# Fitting a nanobody to a bacterial HPr domain

How can a binder cover exposed methionines while satisfying the arginines and carboxylates beside them? This largely helical site on a bacterial HPr domain-containing protein poses that problem: burying nonpolar surface pays, but burying an unpaired charge is costly.

Target sequence: MKTLVTIQNQLGLHARPAMAFVDLANRFQSKISVSKGAQTVDGKSIMQMMMLAATKGTKLEIDAEGTDAEQATNQLAELVNRKFDEE

Starting nanobody: EVQLVESGGGVVQPGGSLRLSCAASGFTDSTGLMYWYRQAAGIERELIASILLGVFTEYADSVKGRFTISRDNSENTMYLQMNSLRAEDTGLYYCVKYLPGTSPGGYSRDVWGQGTLVTVSS

Folding the sequences together gives this model.
Amino acid sequence: MKTLVTIQNQLGLHARPAMAFVDLANRFQSKISVSKGAQTVDGKSIMQMMMLAATKGTKLEIDAEGTDAEQATNQLAELVNRKFDEE
Amino acid sequence: EVQLVESGGGVVQPGGSLRLSCAASGFTDSTGLMYWYRQAAGIERELIASILLGVFTEYADSVKGRFTISRDNSENTMYLQMNSLRAEDTGLYYCVKYLPGTSPGGYSRDVWGQGTLVTVSS
């Protein structure tokens, strides 16, 4: 299950948004991958998510594979779309 | 319940140093993410430093090279060492702790301290 999201918060994917994403991703059984262009990282790894260094306006692809993949992509996309609960 | 208490603020001359402390009470979870914000009069709060897992740090450009954030996990205390202080560093300094959400939607929240005042003046 794949979905495309755009980073909308002012500071981009800094430590707090990355941690929030990783915390939520770890609640799902599915394997979570996040891609910025050709760069793909483990969505359950805080260090790999930080390496994306995604800024406001950057497009990311969330790919979930597993029994809860649809729920995982929906909730992760919603987190990104609400700007990680920050400006 | 997590509570944060800042200390170490005061009046200091330009070029001087201060060390702020933030004592966290309640149980610290495994996220390990804490920050310092500051607010000068008439200005929106500014995120100035963060520390993840006690070791990975990020700084605002305005303080990079002058301020150092650190954390002592054995005492559940975060520090901000402020060197080469300038008049523009005057403001109320807040300790903030990230708390992951527990709801199905993953809503996260931050816990804020009351703030400690830093005044840089000659």

Every structure and effect on binding here comes from computation, not experiment. Numbering is sequential along each chain, not by an antibody scheme.

Initially, binder L33 in CDR1 lies against target A15, R16 and M19. Binder L52 and F56 in CDR2 cover target I46 and M47, while CDR3 reaches target R16, D23, R27 and R82. Each round changes the template, the best binder so far.

## Round 1

What follows from Y to F at position 98 and T to P at position 102?

Prediction: Predicted binding is improved, and both changes enter the template. Without its hydroxyl, binder residue 98 trades a hydrogen bond to target D23 for packing, still covering target M19 and A20. Binder P102 only grazes target R27 but may stiffen CDR3. Binder Y107 gains contacts with target L24 and E78.

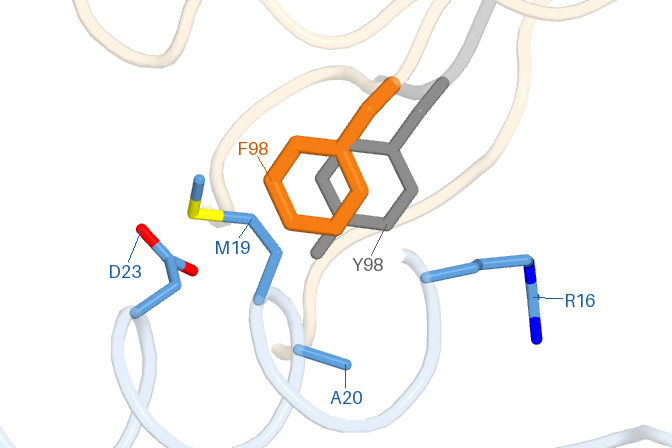
Y to F at position 98 beside target M19, A20 and D23, with the old side chain gray, the new orange and target residues blue. Throughout, dashed lines are the polar contacts of just the one model drawn; the text goes by what most predictions agree on, which may be fewer bonds.

## Round 2

How do L to I at position 33, S to K at 103, Y to F at 107 and S to R at 108 fare?

Prediction: The variant greatly underperforms in silico, with no reliable pose. Binder F107 cannot hydrogen-bond to target E78 as tyrosine does, and the added positive charges may repel the target's arginines.

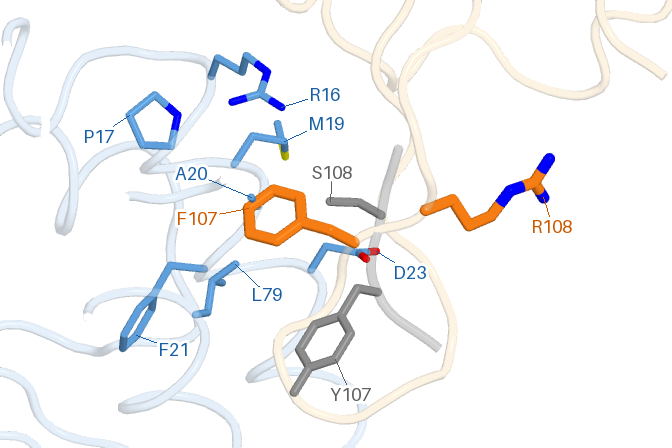
Y to F at position 107 and S to R at 108, overlaid on the template's pose near target R16, A20 and D23.

## Round 3

What about F to I at position 56, S to G at 103 and Y to R at 107?

Prediction: Predicted binding is essentially unchanged, so the template stays. Binder I56 still covers target M47. Binder R107 swaps tyrosine's contacts for a salt bridge to target D85, a gain perhaps offset by nearby target R82.

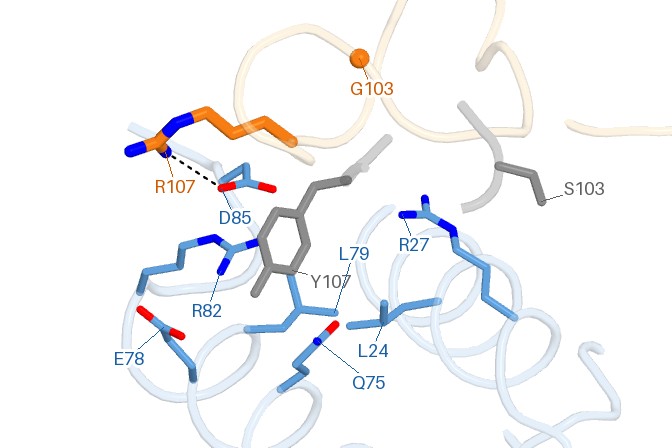
Y to R at position 107 and S to G at 103, with target R27, R82 and D85.

## Round 4

What if L to V at position 99 accompanies Y to R at 107?

Prediction: This is a poorer predicted binder. Binder R107 again pairs with target D85 beside R82, while binder T31 loses target M19. Neither residue at 99 holds a target contact, so any effect there is probably indirect.

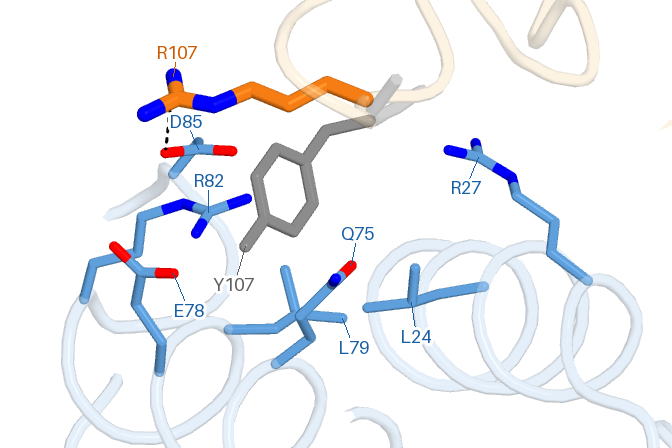
Y to R at position 107, with target E78, R82 and D85.

## Round 5

What comes of L to W at position 33 and P to Y at 100?

Prediction: Predicted binding is sharply reduced, and no dependable pose emerges. Tryptophan may overfill leucine's place against target A15, R16 and M19, while losing proline may loosen CDR3.

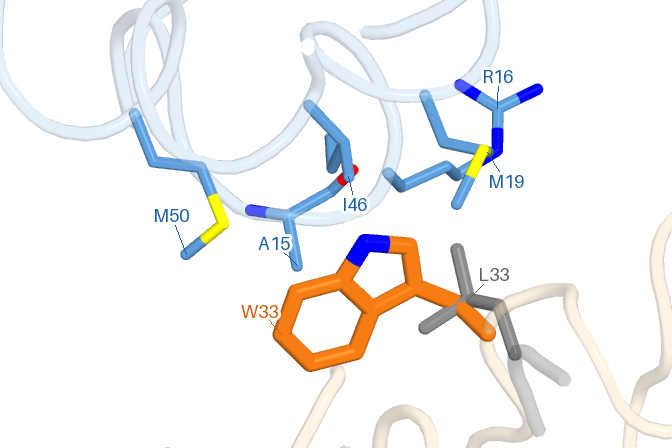
L to W at position 33, overlaid on the template's pose near target A15, R16 and M19.

## Round 6

How do L to V at position 52, T to A at 57, E to D at 58 and F to Y at 98 compare?

Prediction: The variant is far less likely to bind, by the model, and its placement is uncertain. Shorter side chains at 52 and 58 may fall short of target I46 and the A15 backbone. Binder Y98 already fits the starting complex, so seems an insufficient explanation.

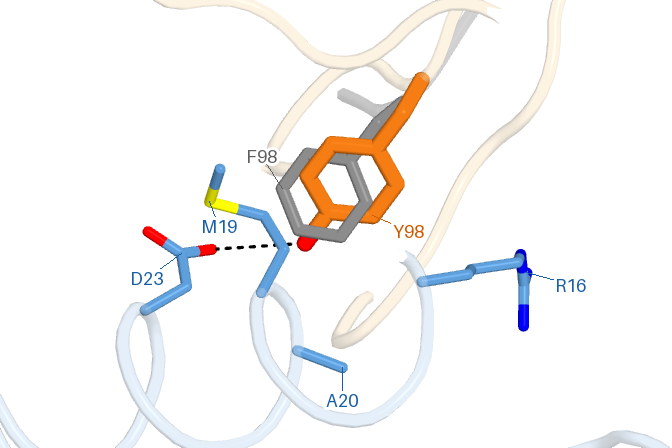
F to Y at position 98, with target M19, A20 and D23.

## Round 7

What results from G to D at position 32, L to V at 99, S to G at 103 and Y to R at 107?

Prediction: The combination outperforms the template in silico and replaces it. Binder R107 pairs with target D85, and the binder's G106 backbone bonds to target R27. Both contacts also appear in round 4, so the difference points to binder D32, G103 or both. Neither steadily touches the target, leaving the gain unexplained by contacts.

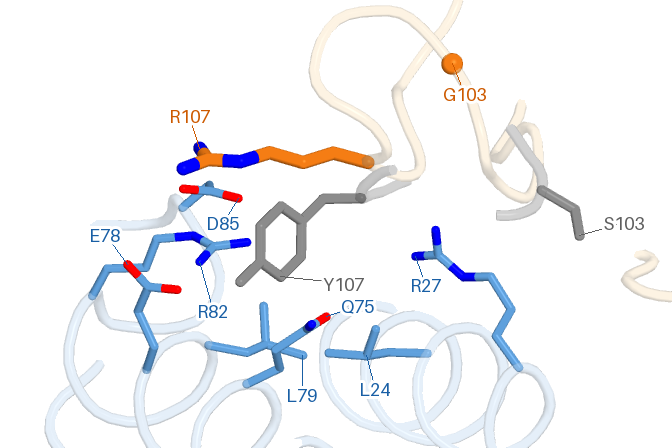
Y to R at position 107 and S to G at 103, near target R27, R82 and D85.

## Round 8

What do G to D at position 106 and R to Y at 107 do?

Prediction: They are predicted to destabilize the complex greatly, leaving no trustworthy pose. Tyrosine forfeits the salt bridge to target D85 but suits earlier templates, suggesting that the loop needs glycine's flexibility at 106.

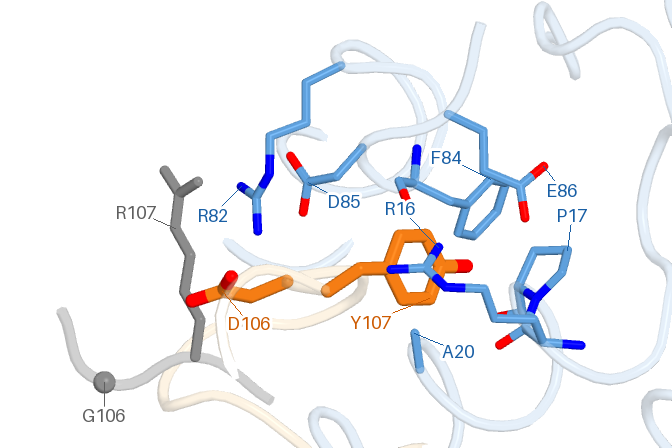
G to D at position 106 and R to Y at 107, overlaid on the template's pose near target R82 and D85.

## Round 9

What about L to A at position 33 with Y to F at 35?

Prediction: Predicted binding is greatly reduced. Binder A33 retains target M19 but loses A15 and R16, probably leaving a gap. Binder F35 still rests against target R16, though it offers no hydroxyl.

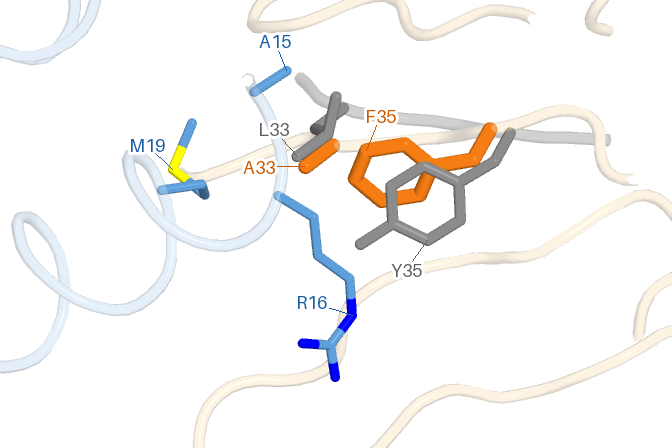
L to A at position 33 and Y to F at 35, with target A15, R16 and M19.

## Round 10

How do L to F at position 52 and P to E at 102 perform?

Prediction: They give a much poorer predicted binder. Binder F52 adds target A15, M19 and M50 to its I46 contact, so the contacts offer no obvious explanation. Crowding by the ring or loss of proline's rigidity may be responsible.

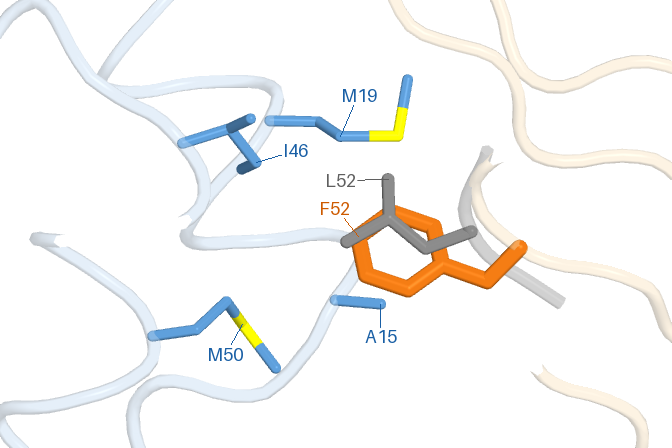
L to F at position 52, among target A15, M19, I46 and M50.

## Round 11

What follows T to M at position 31, Y to W at 35 and D to Y at 110?

Prediction: Modelled binding is severely reduced, without a convincing pose. Replacing binder D110 removes the salt bridge to target R16, and the larger side chains may crowd target R16 and M19.

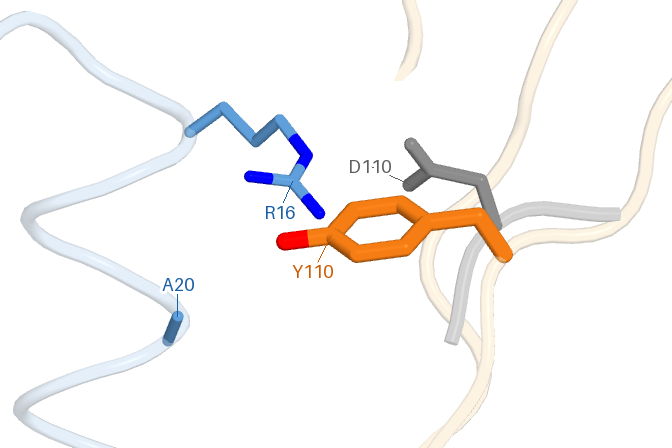
D to Y at position 110, overlaid on the template's pose near target R16 and A20.

## Round 12

What happens with L to I at position 53, F to Q at 56, S to T at 108 and D to S at 110?

Prediction: The design underperforms heavily in silico and sits differently. Binder Q56 bonds to the target's K44 backbone instead of covering M47, and binder S110 merely brushes target R16. New hydrogen bonds apparently cannot replace the lost packing and charge pairing.

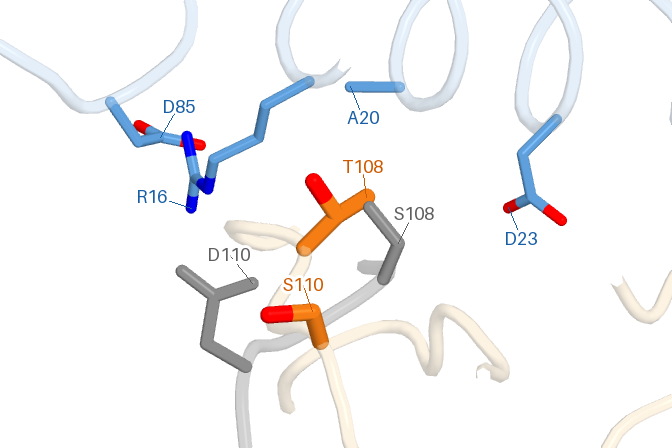
S to T at position 108 and D to S at 110, with target R16 and D85.

## Round 13

How do T to N at position 31, F to L at 98, R to E at 107 and D to Q at 110 fare?

Prediction: By the model, binding becomes far less likely, with no credible placement. Neither salt bridge, to target R16 or D85, can survive, and leucine may cover target M19 and A20 less fully.

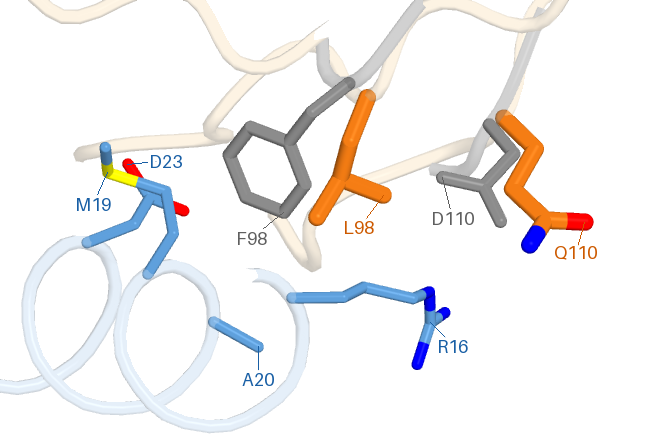
F to L at position 98 and D to Q at 110, overlaid on the template's pose near target R16, M19 and A20.

## Round 14

What results from F to R at position 56, G to I at 106 and D to E at 110?

Prediction: Predicted binding is reduced, in a different pose. Binder R56 leaves target M47 for N26, and binder I106 lacks glycine's backbone bond to target R27. Binder E110 keeps its charge yet no longer pairs with target R16.

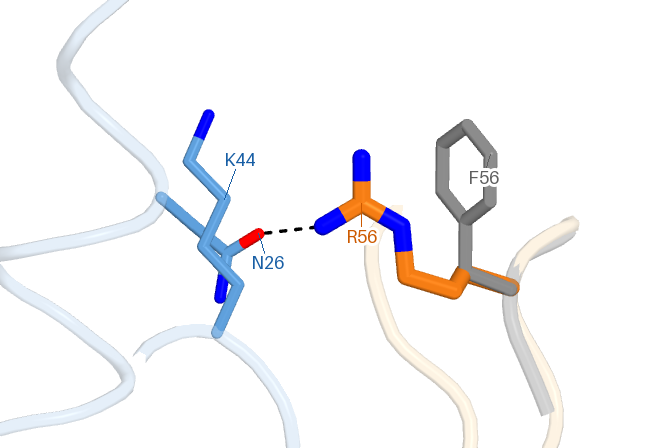
F to R at position 56, with the old binder overlaid on the new pose near target N26 and K44.

## Round 15

What about D to G at position 32, F to L at 56, P to R at 102 and R to P at 107?

Prediction: These changes are predicted to destabilize the complex. Binder L56 retains target M47, but binder P107 cannot pair with target D85. Losing binder D32 and P102 may also alter the loops.

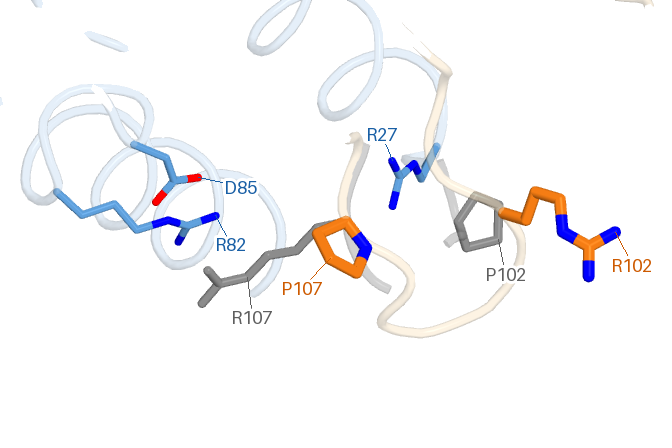
R to P at position 107 and P to R at 102, with target R27, R82 and D85.

## Round 16

What comes of S to R at position 50, E to L at 58 and G to D at 101?

Prediction: This is a better predicted binder and becomes the template. The pose shifts: binder R50 settles against target A15, which binder residue 58 releases, and the backbone at binder position 101 switches from target D23 to R82. Binder Y35, Y37 and F98 all gain interactions with target R16, plausibly contributing to the improvement.

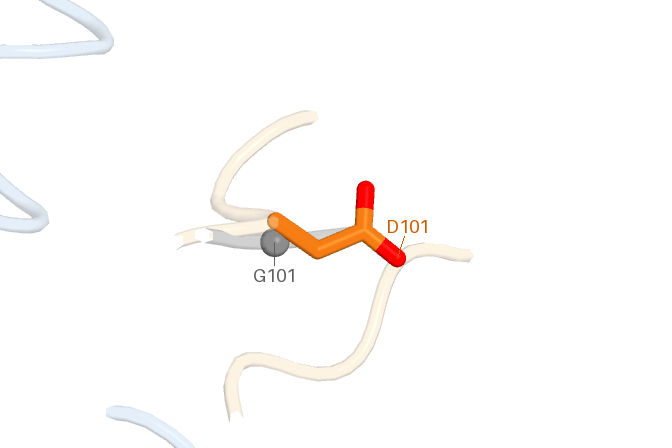
G to D at position 101, with the old binder overlaid on the new pose.

## What this target wants

Round 16 gives the best design, a far better predicted binder than the start, with a moderately confident interface. It carries forward D32, R50, L58, F98, V99, D101, P102, G103 and R107.

Final nanobody: EVQLVESGGGVVQPGGSLRLSCAASGFTDSTDLMYWYRQAAGIERELIARILLGVFTLYADSVKGRFTISRDNSENTMYLQMNSLRAEDTGLYYCVKFVPDPGPGGRSRDVWGQGTLVTVSS

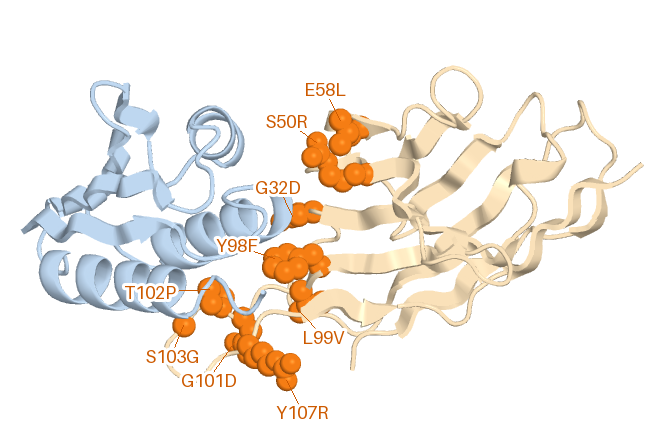
The final complex, with the target pale blue, the binder pale orange and side chains differing from the start as orange spheres.

Because the changes come in groups, individual preferences remain inferences. The predictions favor surrounding target R16 with a short carboxylate, binder D110, and the hydroxyls of binder Y35 and Y37. For target A15, M19, A20, I46 and M47, they favor nonpolar cover: leucines at binder positions 33 and 52, phenylalanine at 98 and a hydrophobic residue at 56.

In CDR3, they favor proline at 102, which ends up against target A20, D23, L24, R27 and L79, and glycine at 106, in a loop whose backbone hydrogen-bonds to target R82. The value of arginine at 107 depends on the accompanying changes. The predictions argue against much larger or smaller residues at 33, bulk at 106, polar residues at 56 and leaving target R16 without its acidic partner.